# Reshaping a minibinder against GrpE

The surface this binder covered was a largely helical face of GrpE, a nucleotide exchange factor, here from Micromonosporaceae. Two target helices and the loop between them presented leucine, alanine and tyrosine side chains, bordered by serines and charged residues. Against them lay a 63-residue minibinder with three helices.

Target sequence: MDEDIAAEDAPDGGWPPQLIAELAGLRAQIAREHDRAAAREQVIDRLHEDNQALRSGERRLLLLPLLADLRRLRHELLRSAAGLPEQFSGSRAAELLRSYAFDLQLTLERGGIDVLLPAPGDPLDPSAHRAVGTVPAGDQEAAGTLAEILLDGYLDVESGRVVTPAEVRVHRWTAPPEPGDSSPSQLIEDGHV

Starting binder sequence: MRRRLTEEEEREAFEFFREFYGSLVSDTVAIVFYALYFLKELGLPPDEALEKAREFVERIKRQ

Computed backbone of the complex, before any changes:
Amino acid sequence: MDEDIAAEDAPDGGWPPQLIAELAGLRAQIAREHDRAAAREQVIDRLHEDNQALRSGERRLLLLPLLADLRRLRHELLRSAAGLPEQFSGSRAAELLRSYAFDLQLTLERGGIDVLLPAPGDPLDPSAHRAVGTVPAGDQEAAGTLAEILLDGYLDVESGRVVTPAEVRVHRWTAPPEPGDSSPSQLIEDGHV
Amino acid sequence: MRRRLTEEEEREAFEFFREFYGSLVSDTVAIVFYALYFLKELGLPPDEALEKAREFVERIKRQ
């Protein structure tokens, strides 16, 4: 009955049990994606049937942890792609990582999660973006626009809520010191000081 | 149905994975990326794709 512990890696201890468990979970996820096209119609029919018996949101509670893991995985694939060297193999690997991240985006959309894809130059939207830093603006007009995108955001379509705001740095304009000085003195006082 | 990699396909994949392994953000990402590559680009069944990905990460780490 008990699983054979000898199935663990060689006694060198190279792979911790937690990593092995993560790989098994990822293997199940990969297998699910491979069969996804064949099962898509069945899933749609089942969701329609269940919707009448239960109001929607309870079934999604069972999926939320998996959807969060998929969002994190998508981010990590994209971060790896951005960090790859530009040589030929690195360029191809980056393209593949981005392609797989896009496949995860499609999977998230089937699960009711849209990806929010901000771009530099967009206005900051506090409902969808979280500013985690600033970048000096080149001029006053750029203030309040996105300078860098650190993480994409995610929207739960059913509820309309942003479940993960995009993490961004925003342009901040620092006005040149005002004419007159940087003194704390009150300028309303009649032309002295 | 029993897609198997040729020795040349295995060697090419290993060299490809090795070149950028150190630039991936984690071993978990490496295993997932390699498994997806085996699954999507080389057509391995899902269980074999994951198993092969684990083996390749192990081999790369030994070098």

Nothing here was measured: both the structures of the complexes and the effects on binding came from computation.

In the starting model, the binder's first helix set F16, E19 and F20 against the target's L84, S89, R92, A93 and L96. The following loop placed V25 on the target's R79 and S80, and the second helix ran across the target's L73, E76, L96, L97, Y100 and D103. Each trial made replacements in the binder and was compared with the working design, meaning the best one found up to that point.

## Trial 1: L24H and E58N

L24, in the binder's loop, only grazed the target's S80, L84 and L97, while E58 in the third helix had no lasting contact with the target. They became histidine and asparagine. The variant ranked far worse, and no reliable pose emerged. A polar ring may have suited the leucine-rich surroundings of position 24 poorly, but the two replacements could not be separated. The starting binder remained the working design.

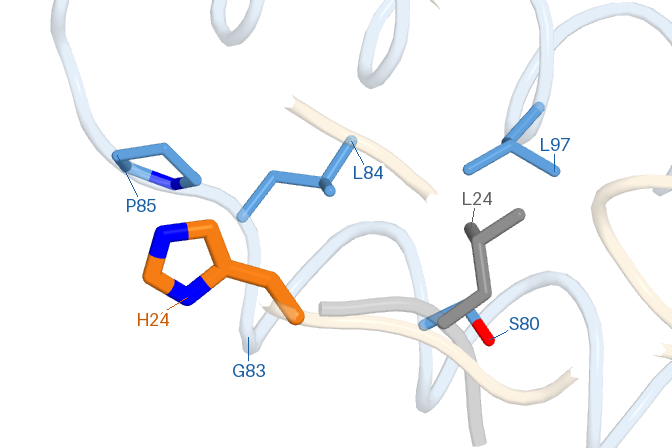
L24H overlaid on the earlier pose beside target S80, L84 and L97, with the old side chain gray, the new one orange and target residues blue. The close-ups each come from a single predicted structure, whose polar contacts are dashed; the discussion ignores those that don't recur across predictions.

## Trial 2: P46S

P46, in the binder's third helix, made no persistent contact with the target and was changed to serine. This was predicted to stabilize the complex, and the variant became the working design. The serine found no regular partner either, although the binder's pose shifted. Removing proline's backbone constraint may have let the helix settle differently, but the contacts themselves did not explain the gain.

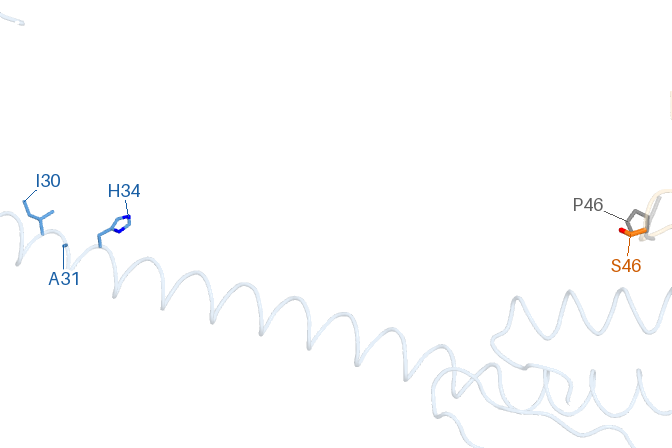
P46S shown with target I30, A31 and H34.

## Trial 3: E19D and K40S

Both replacements shortened a polar side chain. The binder's E19 had hydrogen-bonded to target S89, and K40 had lain against target Y100 while forming a salt bridge with D103. Predicted affinity fell sharply, and the binder could no longer be placed with confidence. Aspartate keeps the charge of glutamate with less reach, whereas serine has neither the charge nor the long aliphatic stem of lysine. Either loss could have mattered, and both replacements were dropped.

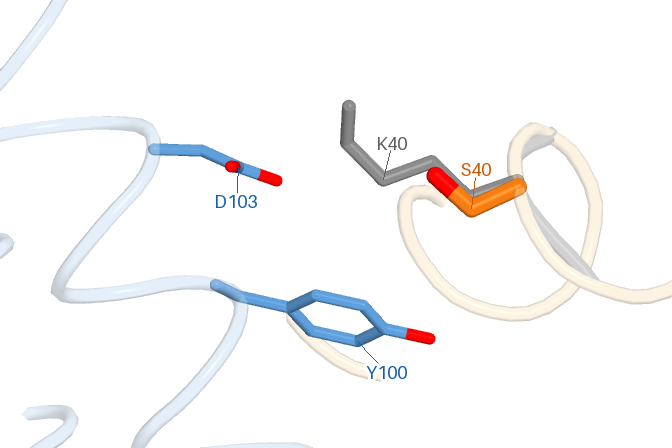
K40S overlaid on the earlier pose, with target Y100 and D103.

## Trial 4: L24Y and F33L

Tyrosine replaced the loop's L24, which brushed target S80, L84 and L97. Leucine replaced F33, whose ring rested among target A93, L96, L97 and Y100. The result was expected to be a much weaker binder, with no dependable pose. Leucine probably filled this central hydrophobic patch less well than phenylalanine, though the added bulk at position 24 could equally have been responsible. Neither was kept.

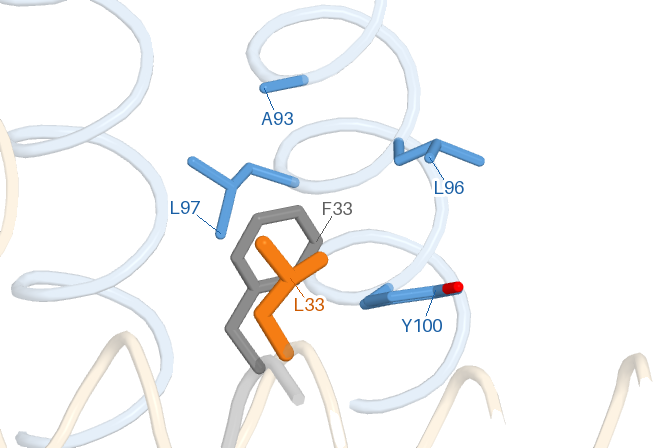
F33L overlaid on the earlier pose among target A93, L96, L97 and Y100.

## Trial 5: E19R and F20K

Two neighbors in the binder's first helix became basic: E19, the hydrogen-bond partner of target S89, and F20, which covered target L84 and A93. The pair was predicted to destabilize the complex severely and was discarded. No trustworthy pose remained to inspect. Plausibly, lysine brought a charge onto a nonpolar patch, while arginine reversed the charge at a site not far from the target's R92.

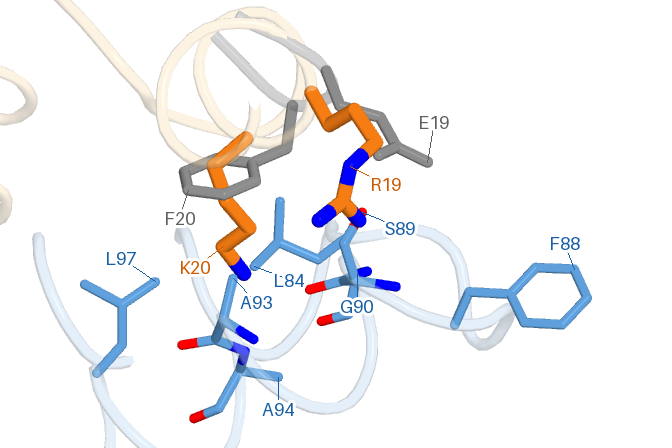
E19R and F20K overlaid on the earlier pose, with target residues including L84, S89 and A93.

## Trial 6: S23A and L24Y

The binder's S23 lightly touched target G83, L84 and P85, and L24 skimmed S80, L84 and L97. With alanine and tyrosine in their places, the design ranked far worse and was set aside.

A23 had no consistent contact, but Y24 lay against target G83, L84 and P85 and made a backbone hydrogen bond to S80. Elsewhere, the binder's F16 and E19 lost their hold on target S89, and V25 left R79. The tyrosine may have been accommodated at the expense of established contacts, although the loss of the serine could also have contributed.

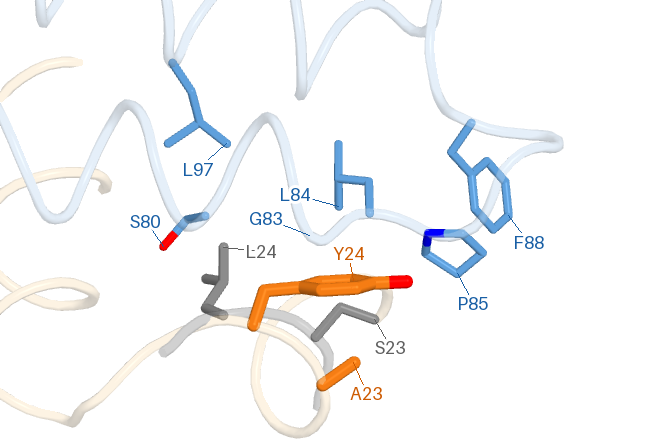
S23A and L24Y beside target S80, G83, L84 and P85.

## Trial 7: L50M

L50, in the binder's third helix, had no stable contact with the target and was exchanged for methionine. Predicted affinity was much lower, so leucine stayed. M50 just reached target E22, and the binder's L24 gained contact with L97. However, F16 came away from target S89 and R92, and E19 lost its hydrogen bond to S89. The cost seemed to lie in that loosening of the first helix, though it was unclear how the methionine brought it about.

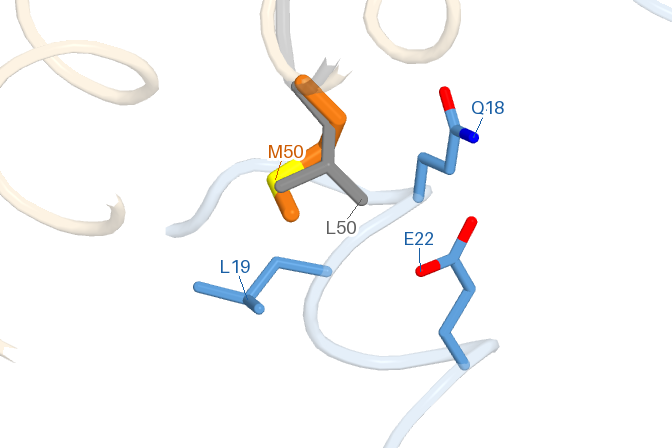
L50M with target Q18, L19 and E22.

## Trial 8: L36W

The binder's L36, which leaned on target Y100 from the second helix, was enlarged to tryptophan. The variant was expected to bind far more weakly and was not retained. The indole kept the contact with Y100 and extended to target D103 and L104, so a simple loss of contact was not the explanation. The large ring may have fitted awkwardly or crowded the acidic D103.

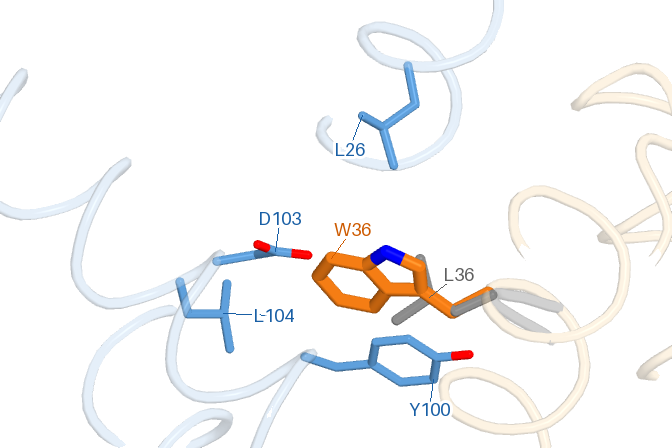
L36W with target L26, Y100, D103 and L104.

## Trial 9: E19D and L24W

Aspartate again replaced E19, the binder's hydrogen-bond partner for target S89. This time tryptophan also replaced L24, at the fringe of target S80, L84 and L97. The combination ranked far worse, gave no convincing pose and was abandoned. Histidine, tyrosine and tryptophan at position 24 had now all appeared in poor variants, suggesting that rings were unwelcome there, but each had come with a second replacement.

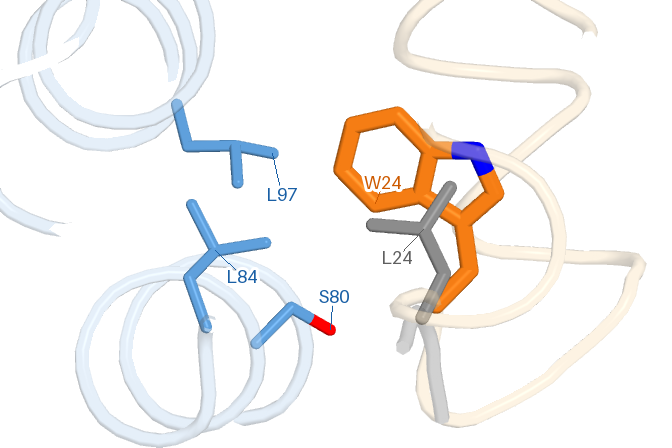
L24W beside target S80, L84 and L97.

## Trial 10: F33Y and L36F

The binder's F33 sat on target A93, L96, L97 and Y100, with L36 also against Y100. Changing them to tyrosine and phenylalanine was predicted to destabilize the complex greatly, leaving its pose uncertain. A hydroxyl at position 33 may have been buried without a partner, and a ring at position 36 may have been too bulky, in keeping with the tryptophan result. The working design still carried only P46S.

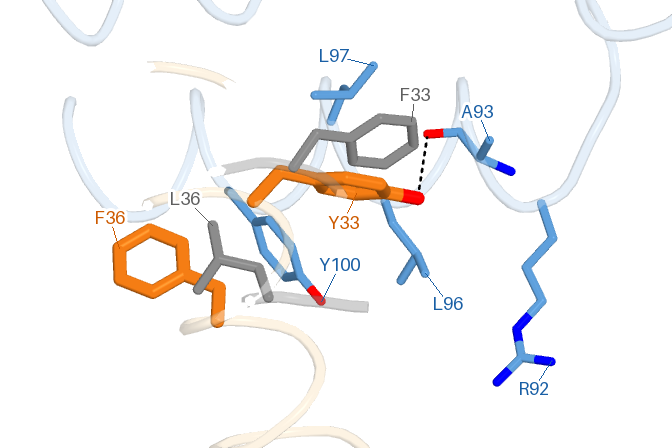
F33Y and L36F with target R92, A93, L96, L97 and Y100.

## Trial 11: V29K

V29, in the binder's second helix, rested against target E76 and was replaced with lysine. Predicted affinity dropped steeply, and valine was retained. K29 did form a salt bridge with E76, but the pose moved: F16 and E19 lost their contacts with target S89, and F20 lifted off L84. The new ion pair apparently could not pay for the disturbed seating of the first helix.

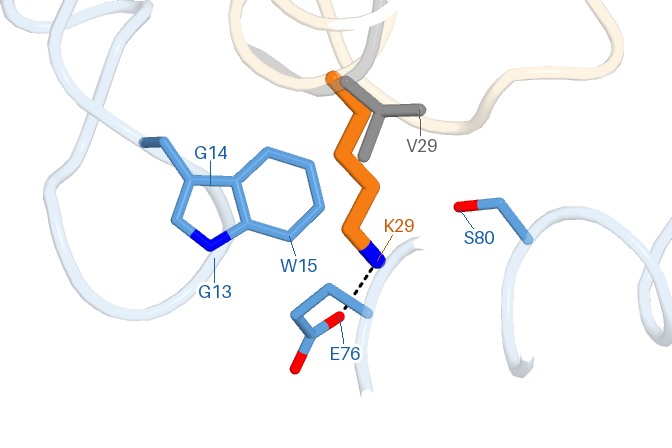
V29K with target residues including W15, E76 and S80.

## Trial 12: F20I and S46V

The binder's F20 covered target L84 and A93, while S46 had no regular contact. They became isoleucine and valine. This variant was expected to be a stronger binder and took over as the working design.

I20 kept target L84 and A93 and added S89, against which the binder's E19 now also packed. V46 settled on Q18 and L19, near the target's N-terminus. A more compact side chain may have let the first helix sit closer, while valine offered a nonpolar surface to a separate patch. The gain belonged to the pair, since neither replacement was tried alone.

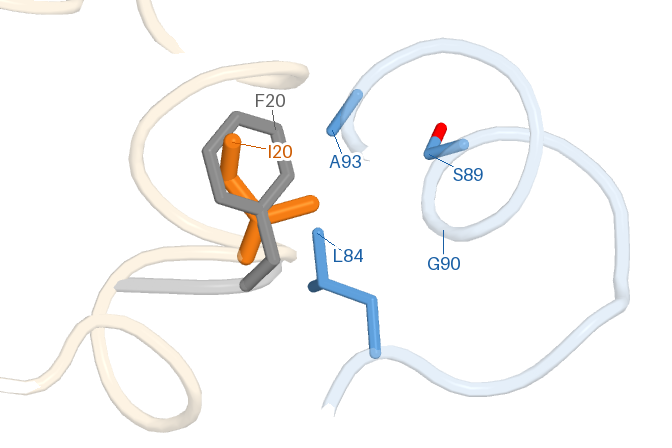
F20I with target L84, S89, G90 and A93.

## Trial 13: F16R and L39I

Arginine replaced the binder's F16, which spanned target S89, R92, A93 and L96, and isoleucine replaced L39, which touched target P16. The design ranked far worse, with no well-defined pose, and was not carried forward. Exchanging an aromatic ring for a positive charge beside R92 seemed the likelier cause, but the altered branching at position 39 could not be excluded.

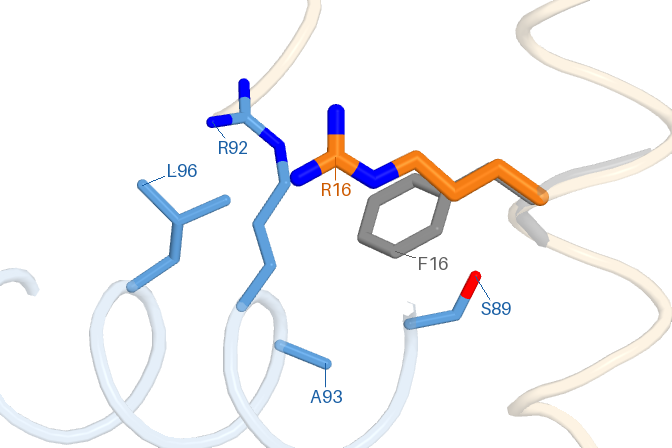
F16R overlaid on the earlier pose, with target S89, R92, A93 and L96.

## Trial 14: L50M

Methionine was tried again at binder position 50, where the leucine now lay against target L19 and E22. Predicted affinity was essentially unchanged, and the working design kept L50. M50 preserved those contacts and also reached target L23. The replacement that had been costly in trial 7 was thus tolerated here, perhaps because the third helix already had a seat on the target that either hydrophobic side chain could occupy.

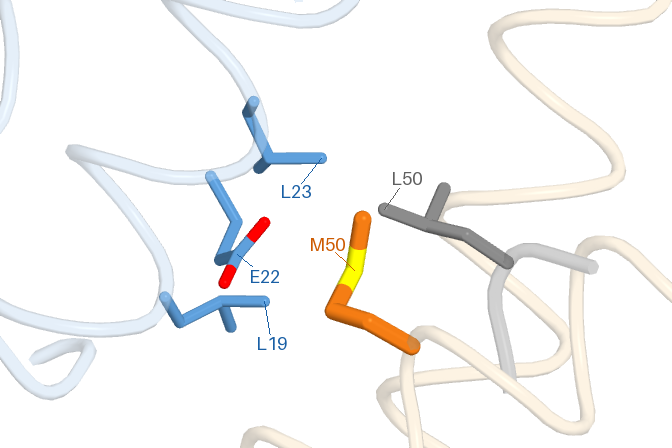
L50M with target L19, E22 and L23.

## Trial 15: V25E

In the binder's loop, V25 nestled against target E76, R79 and S80, and its backbone hydrogen-bonded to S80. Glutamate at this position was predicted to destabilize the complex substantially and was rejected. E25 kept all of those contacts, and only the packing of the binder's E19 against target S89 was lost. So small a change hardly explained the outcome. The carboxylate may have been poorly placed near E76, and it gained no salt bridge with R79.

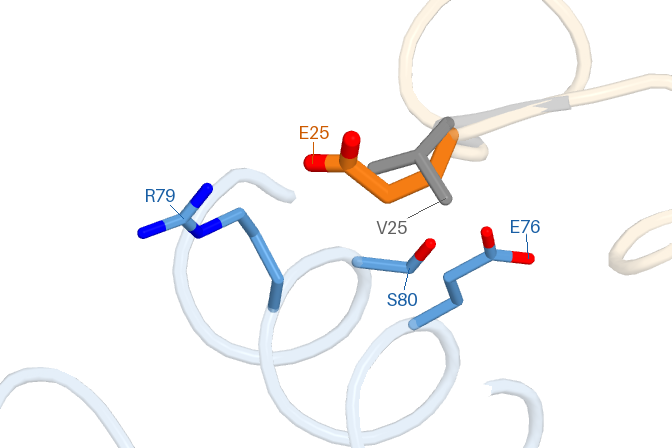
V25E with target E76, R79 and S80.

## Trial 16: V25S

The same valine, with its contacts to target E76, R79 and S80, was next changed to serine. A much weaker binder was expected, so V25 stayed. S25 had no sustained contact with the target and the pose shifted, separating the binder's I20 from target L84, and V32 and L36 from target W15. Taken with the glutamate result, this suggested that valine's compact nonpolar surface helped seat the loop in a way that neither polar side chain could.

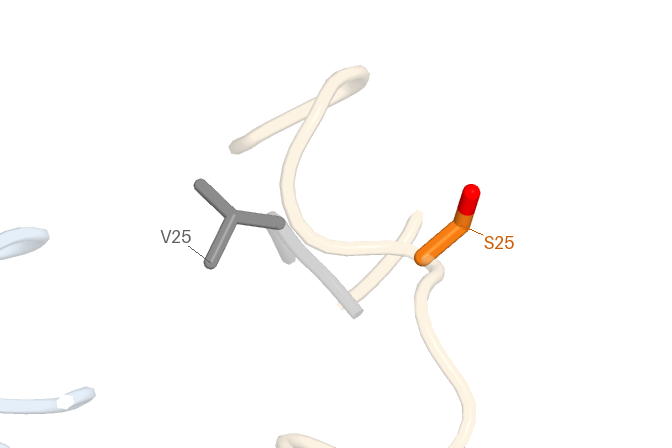
A close-up of V25S in the binder.

## Trial 17: I20V

The binder's I20, lying on target L84, S89 and A93, was trimmed to valine. The variant ranked about level with the working design, which kept isoleucine. V20 touched the same target residues, suggesting that a small branched hydrophobic side chain was enough and that isoleucine's extra carbon added little.

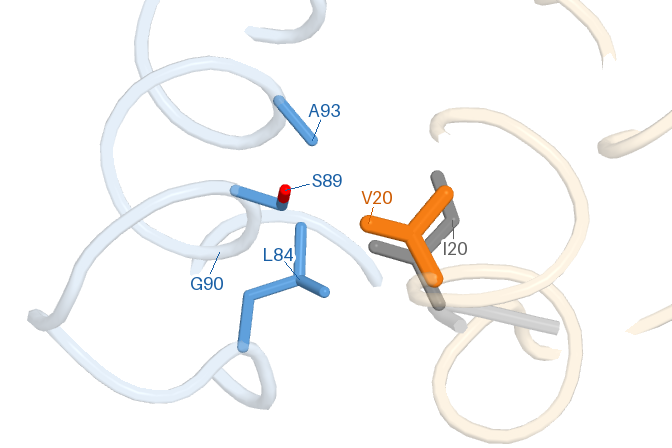
I20V with target L84, S89, G90 and A93.

## The resulting design

The best design came from trial 12 and differed from the start by F20I and P46V, the latter reached by way of serine. It ranked far better than the starting binder, and its interface was predicted with confidence.

Final binder sequence: MRRRLTEEEEREAFEFFREIYGSLVSDTVAIVFYALYFLKELGLPVDEALEKAREFVERIKRQ

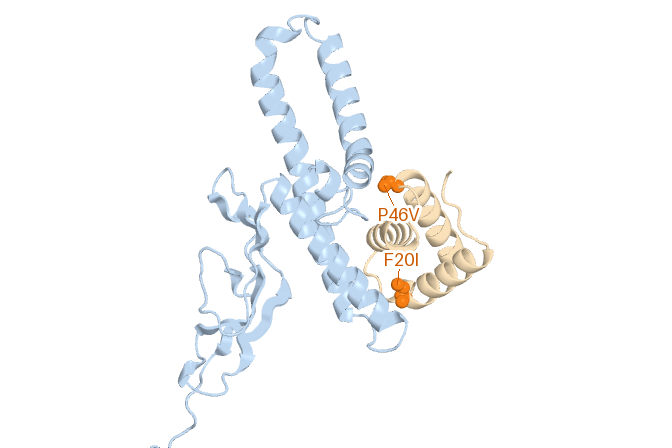
The whole final complex, with the target pale blue, the binder pale orange and the side chains that differ from the start shown as orange spheres.

## What this target wants from a binder

The predictions favored a hydrophobic center, with binder F16 and F33 covering the target surface around A93 and L96, and leucine at position 36 against target W15, L19 and Y100. Isoleucine or valine suited position 20, over target L84 and A93, and valine suited positions 25 and 29, near E76. At the edges, the favored designs kept the hydrogen bond from binder E19 to target S89 and the salt bridge from K40 to D103, although neither was tested in isolation. The best model also engaged the target's N-terminal region, through V32 on W15, L39 on P16, V46 on Q18 and L19, and L50 on L19 and E22. Methionine served equally well at position 50, but only in that setting.

The predictions disfavored glutamate or serine at binder position 25, lysine at 29 and tryptophan at 36. With less certainty, because the replacements came in pairs, they also argued against rings at 24, positive charges at 16 and 20, and leucine or tyrosine at 33. New contacts, even a salt bridge, brought no predicted benefit when the binder's first helix lost its hold around target S89.